Student: The target is a bacterial YgiT-type zinc finger domain-containing protein: MKCIVCNHGHTQPGTMTATLERADTTIVVKEVPADVCDNCGEEYLSQAISAQLLKQAEEAVKAGIQVDVRKYKSAA

The starting nanobody, numbered sequentially along its chain, is: QVQLVESGGGLVQAGGSLRLSCAASGSSVSDHIMGWYRQAPGKQRELVAAIYPDGSTDYADSVKGRFTISRDNAKNTVYLQMNSLKPGDTAVYYCNLVERIDSFFVMYWGQGTQVTVSS

Folding the sequences together gives this model.
Amino acid sequence: MKCIVCNHGHTQPGTMTATLERADTTIVVKEVPADVCDNCGEEYLSQAISAQLLKQAEEAVKAGIQVDVRKYKSAA
Amino acid sequence: QVQLVESGGGLVQAGGSLRLSCAASGSSVSDHIMGWYRQAPGKQRELVAAIYPDGSTDYADSVKGRFTISRDNAKNTVYLQMNSLKPGDTAVYYCNLVERIDSFFVMYWGQGTQVTVSS
């Protein structure tokens, strides 16, 4: 698909590393499925995948985690 | 949670007009990139029109001068005015909201509305 942000590139299936910061907590989630623009590099996640990342960040805050690095667990 | 609901599709003769609507909930249309995409059978989904938070717009070359994207912030709704319709405009039209979360974007999609242009 044409990239809606830069209007020049096209998004390609790939993976990305997501960093989520909430209060004193940082989680880094590797190998997240995403569509990535081949011109500007912007990374697009589905709402289902994004919801999982946000849930993990919320749980890490409640657990008092300061920093954690993990891999995304693929449902597919 | 973000929800997008398209309406206004239907059957129309070539040369006719339709206006599509996309009612959003759970997020504001004025704060995000909003887009209309279309997908014909056996084809990839393609960007048709976009409206940006600053009010600027962009269009696919195939629809420039015929289609107009707009929004009504008070109704939290985005529109696609489609004029001078051609049979090649036949597709399912999808509303899209693009939200920036941390360092990445999330794409939300509506269910789609069918537009059929007969000759």

Tutor: All structures and binding outcomes here are computed predictions, not measurements.

Student: How does V106I alter the way the binder recognises the target?

Tutor: Predicted recognition worsens, so Val106 stays. Either side chain at this CDR3 position rests against the target's helical residues Gln47 and Ser50, but binder Ile101 loses contact with target Leu54. The extra bulk may nudge the loop away from the helix.

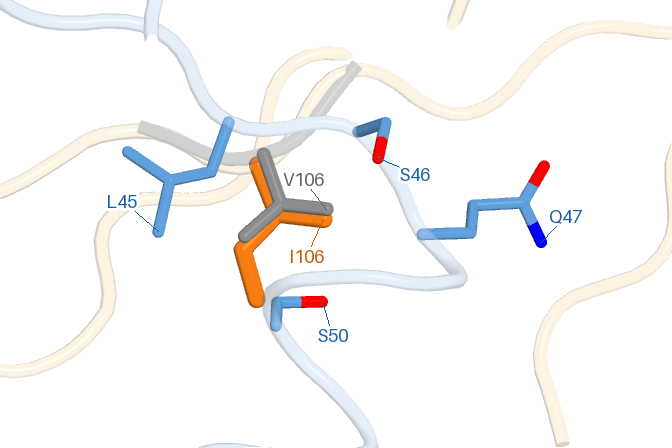
V106I is shown with the old side chain gray, the new one orange, and target residues, including Gln47 and Ser50, blue. Only one of the repeated predictions is pictured each time, with dashes for its possible hydrogen bonds; the description keeps to bonds found in a majority of the models.

Student: Is the D58Y variant a tighter or looser binder than the starting design?

Tutor: Tighter, by prediction, and it becomes the current lead. In CDR2, Asp58 hydrogen-bonds to target Asn7. Tyrosine instead lies against Asn7 and hydrogen-bonds to target Lys2. Either new contact could explain the gain, which comes despite binder Phe104 losing touch with target Glu43.

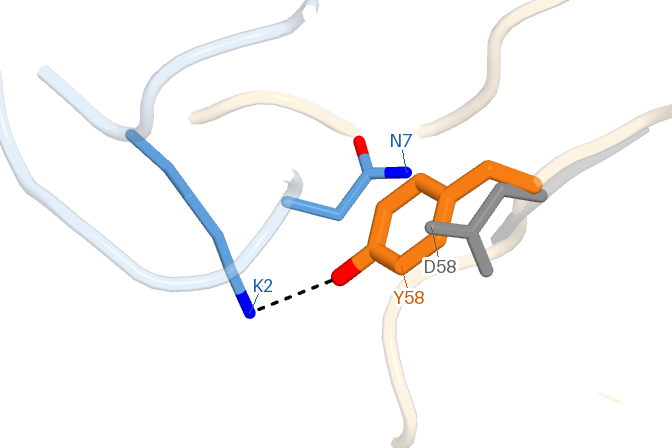
D58Y is shown beside target Lys2 and Asn7.

Student: Explain what Y58E does to binding.

Tutor: It leaves predicted binding about unchanged, and Tyr58 is kept. Glutamate gives up the hydrogen bond to target Lys2 but still leans on Asn7, suggesting that contact with Asn7 matters more than that bond.

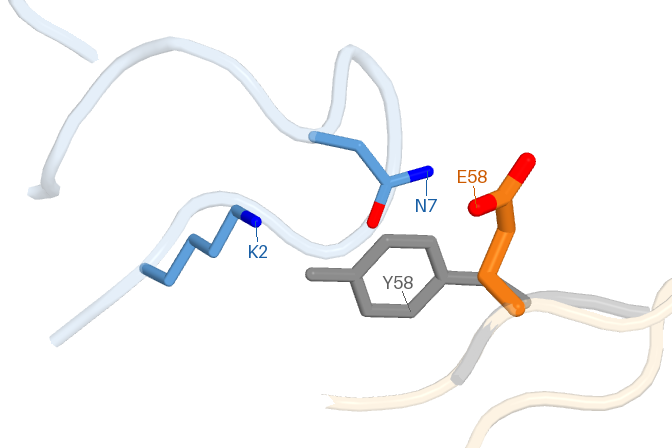
Y58E appears with target Lys2 and Asn7.

Student: Does the R100F variant lose or gain affinity relative to the current lead?

Tutor: It loses predicted affinity. Arg100 in CDR3 forms a salt bridge with target Glu42, whereas phenylalanine, which has no charge to offer the carboxylate, finds no lasting contact. Arg100 stays.

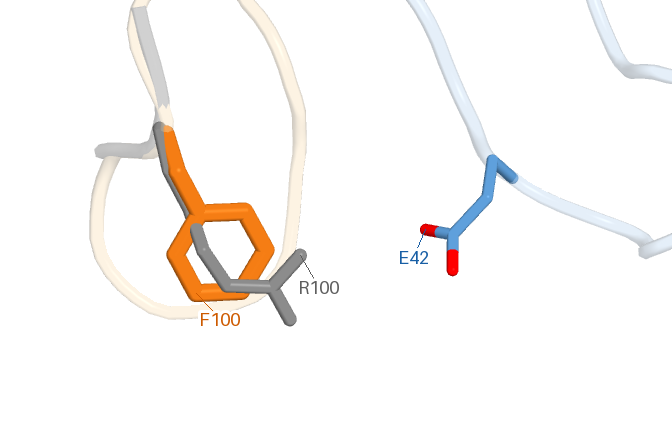
R100F is drawn with target Glu42.

Student: Will F105Y let the binder engage the target more strongly?

Tutor: Yes, it is expected to, and this variant becomes the current lead. Both rings at this CDR3 position sit against target Val5, Glu42 and Tyr44, while the backbone hydrogen-bonds to the target strand's backbone at Glu43 and Leu45. These unchanged contacts do not explain why the added hydroxyl helps.

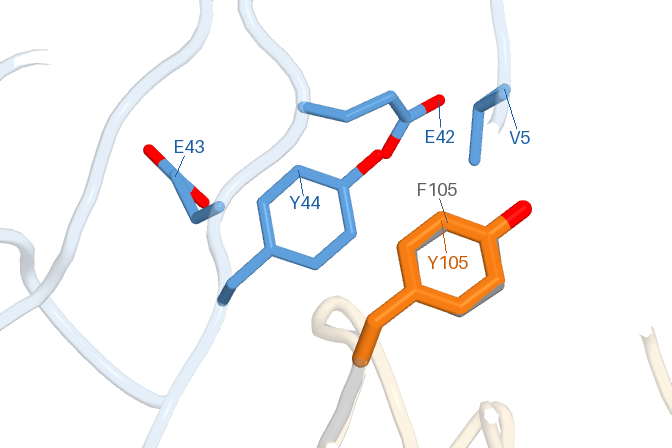
F105Y is shown among target Val5, Glu42, Glu43 and Tyr44.

Student: How does Y58H affect recognition?

Tutor: Modelled recognition is essentially unchanged, so Tyr58 remains. Histidine keeps touching target Asn7 but lets go of Lys2, which again looks dispensable. Elsewhere, binder Val98 picks up target Tyr44, and binder Val106 parts from target Gln47.

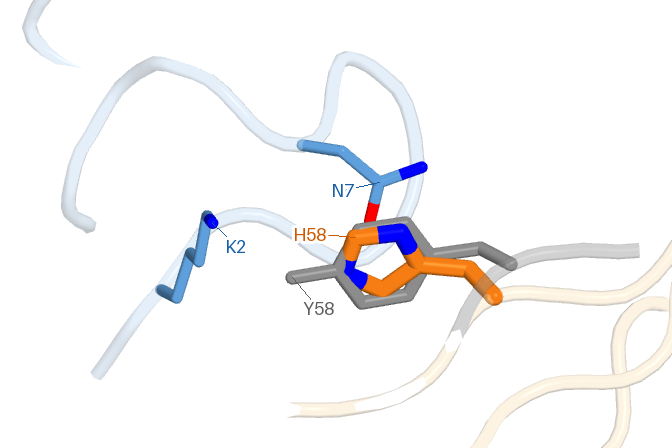
Y58H is drawn beside target Lys2 and Asn7.

Student: Relative to the current lead, does the R100E variant bind more tightly or more loosely?

Tutor: More loosely, in the prediction, so it is set aside. The salt bridge to target Glu42 disappears, and glutamate makes no stable contact. Like charges may repel, but neutral phenylalanine also fares worse, so the missing bridge is the simpler explanation.

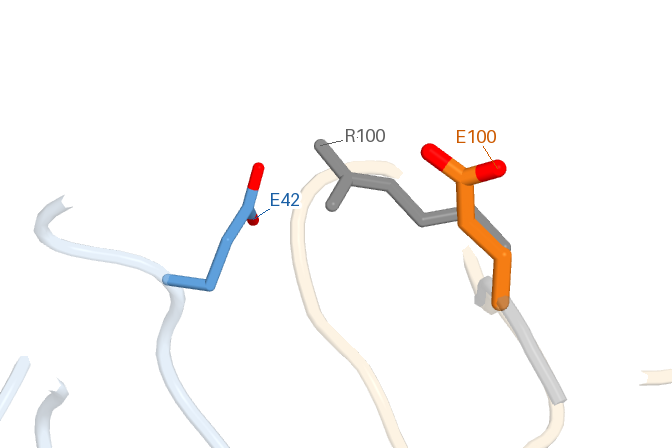
R100E appears with target Glu42.

Student: Explain the effect of F104S on binding.

Tutor: It impairs predicted binding and is dropped. Phe104 in CDR3 covers target Met16, Ala18, Glu43 and Leu45, a largely nonpolar patch on the strands. Small, polar serine reaches only the last two, probably leaving the patch underfilled. Binder Tyr37 also loses target Ile4, and binder Ile101 loses target Leu54.

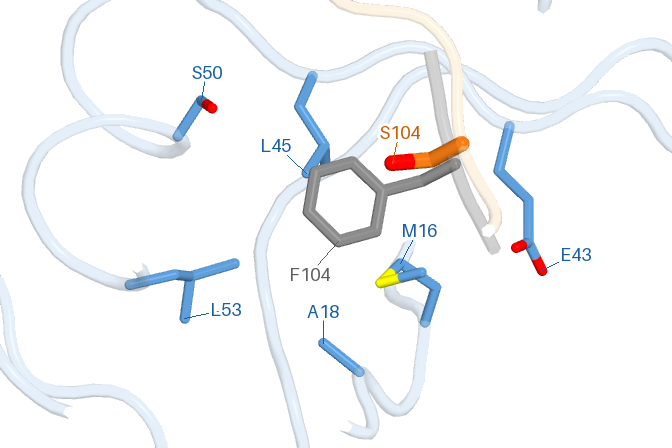
F104S is shown with target residues including Met16, Ala18, Glu43 and Leu45.

Student: Does F104I gain or lose affinity?

Tutor: It loses computed affinity, so Phe104 stays. Of the ring's four target partners, isoleucine keeps Ala18 and Leu45. Binder Tyr37 and Ser103 gain hydrogen bonds to the target backbone at Lys2 and Thr19, respectively, but the Arg100 salt bridge goes, and binder Val98 and Tyr105 lose target Ile4 and Val5. Hydrophobicity alone apparently cannot replace the broad ring.

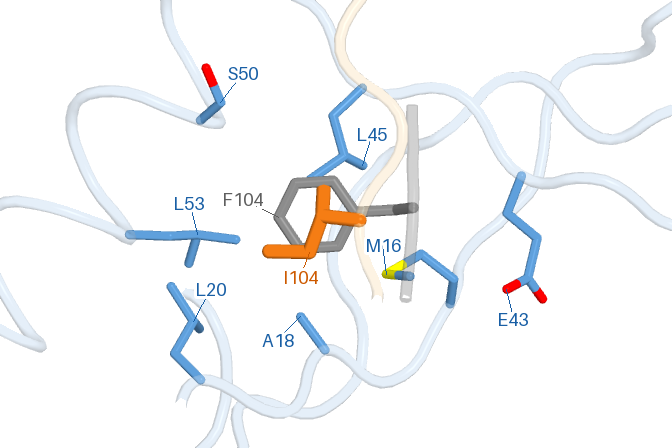
F104I is drawn with target residues including Met16, Ala18, Glu43 and Leu45.

Student: Will G35R make the binder engage more strongly?

Tutor: No, predicted engagement is far weaker, and Gly35 is retained. This CDR1 glycine only grazes target Ile4. The arginine variant yields no reliable binding arrangement, so its contacts cannot be interpreted. Plausibly there is no room for a long, charged side chain.

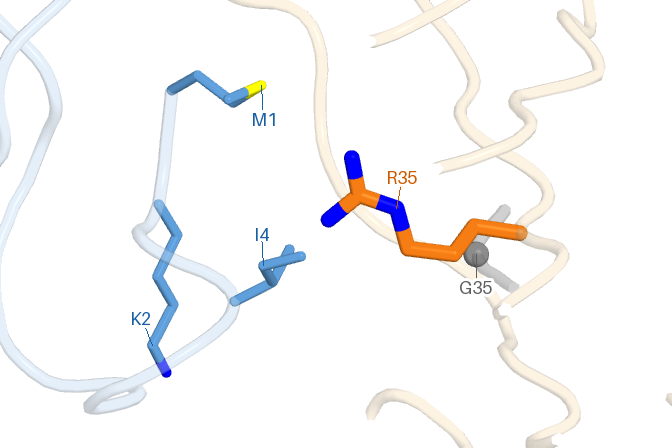
G35R appears with target Met1, Lys2 and Ile4.

Student: How does V106D change recognition of the target?

Tutor: Predicted recognition worsens sharply, so valine stays. Aspartate still touches target Ser50 and adds a hydrogen bond to it, but loses Gln47. One hydrogen bond probably cannot repay the cost of stripping water from a charged group where a nonpolar one sat.

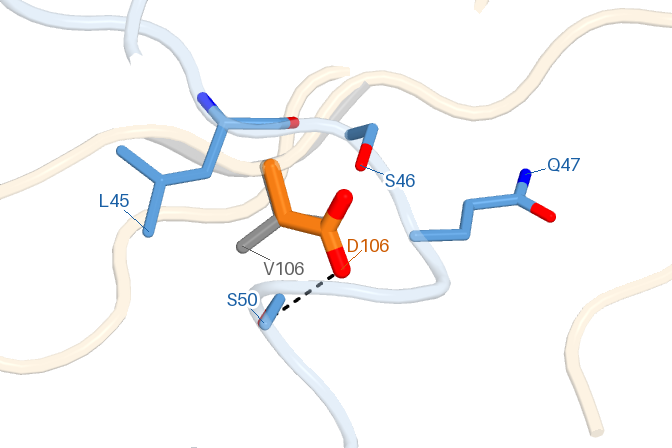
V106D is shown beside target Leu45, Ser46, Gln47 and Ser50.

Student: Is the Y58L variant tighter or looser than the current lead?

Tutor: Neither; its predicted affinity roughly matches, and Tyr58 carries on. Leucine loses target Lys2 and keeps Asn7. Tyrosine, glutamate, histidine and leucine all nestle against Asn7, whereas aspartate only hydrogen-bonds to it, so that close fit seems to be the useful feature.

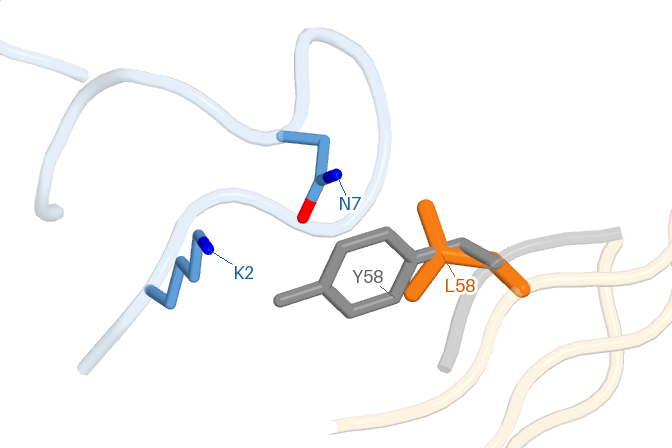
Y58L is drawn with target Lys2 and Asn7.

Student: Explain what Y52L does to binding.

Tutor: It greatly impairs modelled binding and is discarded. Tyr52 in CDR2 hydrogen-bonds to target Asn7 and to the backbone of target Ile4. Leucine's shorter side chain has no polar group and makes no persistent contact, which suggests that these bonds are an important anchor.

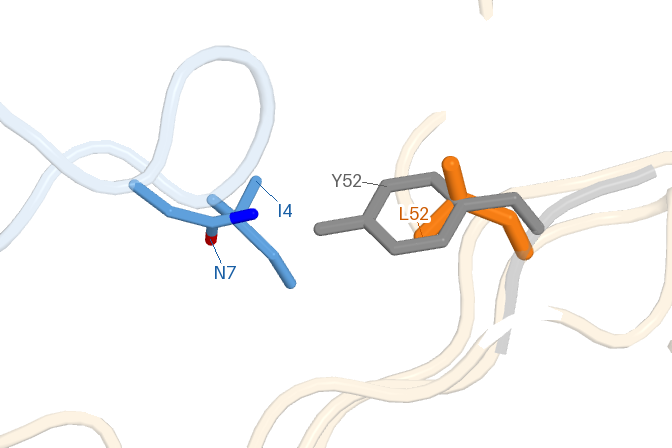
Y52L appears beside target Ile4 and Asn7.

Student: Does the M107E variant lose or gain affinity?

Tutor: Neither, as far as the prediction shows, so Met107 remains. Glutamate at this CDR3 position loses target Met1 but preserves the contact with Tyr44 and the backbone hydrogen bond with Leu45. Binder Tyr37 and Val98 lose target Ile4, Val98 gains target Tyr44, and binder Val106 loses target Gln47. The tolerance may arise because backbone pairing needs no particular side chain.

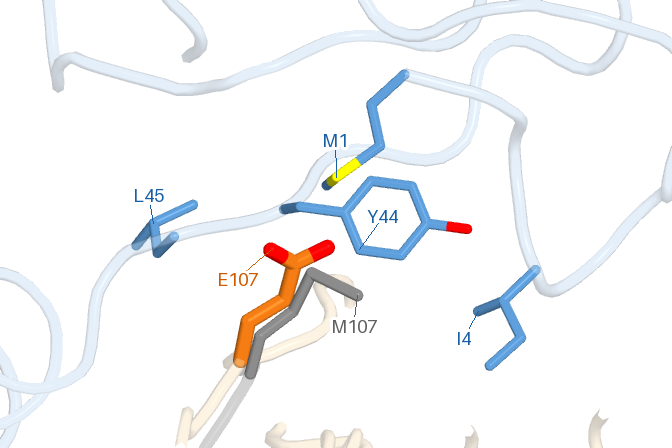
M107E is shown with target Met1, Ile4, Tyr44 and Leu45.

Student: Will V98M let the binder hold the target more strongly?

Tutor: No, it is predicted to hold much less strongly, so Val98 stays. Methionine keeps this CDR3 position's contact with target Ile4 and adds Tyr44, while binder Val106 loses target Gln47. Those shifts also occur in neutral variants, so they do not explain the drop. The longer side chain may crowd the interface.

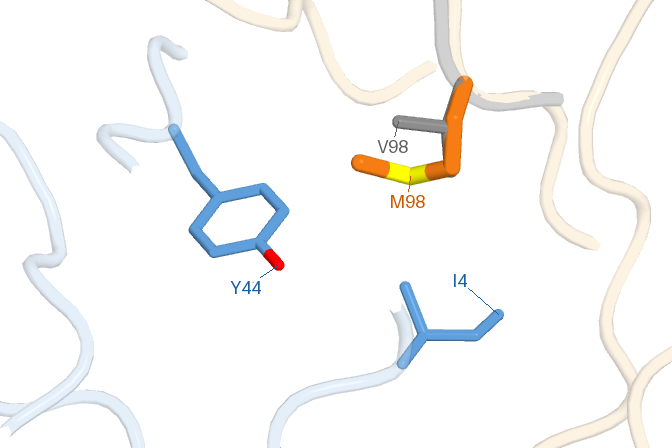
V98M is drawn with target Ile4 and Tyr44.

Student: How does S103H alter recognition?

Tutor: Predicted recognition improves, making this variant the current lead. Ser103 in CDR3 only brushes target Thr19 and Glu43. Histidine settles against Thr19 and hydrogen-bonds to its backbone, while binder Val98 gains target Tyr44. The larger polar ring probably reaches a strand that serine is too short to use.

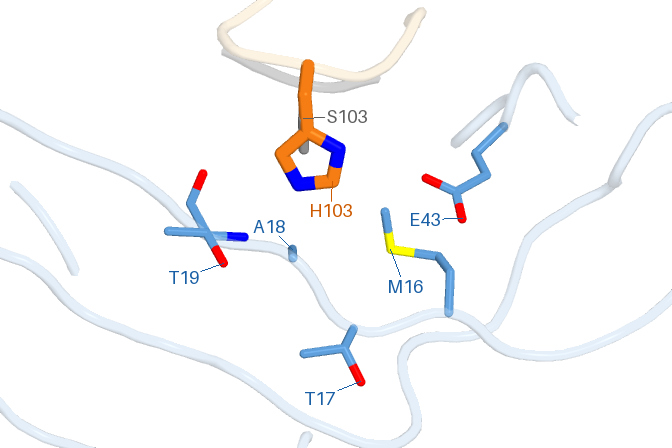
S103H appears with target residues including Thr19 and Glu43.

Student: Which design is best overall?

Tutor: The one carrying the substitutions D58Y, F105Y and S103H, predicted to bind far better than the start: QVQLVESGGGLVQAGGSLRLSCAASGSSVSDHIMGWYRQAPGKQRELVAAIYPDGSTYYADSVKGRFTISRDNAKNTVYLQMNSLKPGDTAVYYCNLVERIDHFYVMYWGQGTQVTVSS

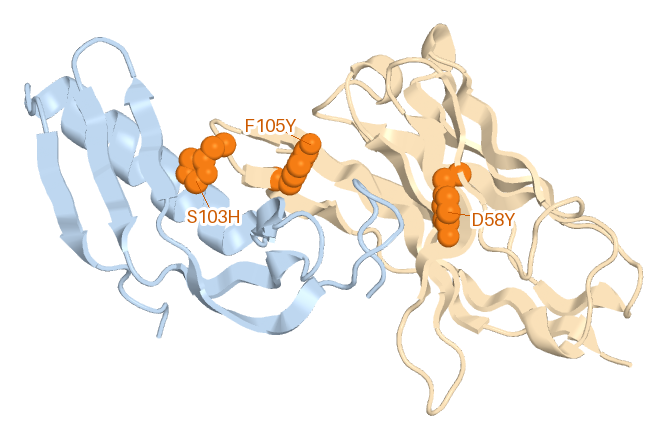
The whole final complex is shown with the target pale blue, the binder pale orange, and the side chains changed by D58Y, S103H and F105Y as orange spheres.

Student: What does this target want from a binder?

Tutor: The predictions favour a CDR3 that pairs its backbone with the target strand at Glu43 and Leu45, through binder positions 105 and 107. Around that pairing, they prefer tyrosine at 105, a broad nonpolar ring at 104, histidine at 103 to reach target Thr19, and arginine at 100 opposite target Glu42.

Near target Ile4 and Asn7, they favour the hydrogen bonds of binder Tyr52 and a side chain at 58 that rests against Asn7. Several chemistries serve at 58, and binder position 107 accepts glutamate as well as methionine.

They also favour keeping the binder's Gly35, Val98 and Val106 compact. The substitutions most worth avoiding, given their large predicted losses, are arginine at 35, leucine at 52, methionine at 98 and aspartate at 106.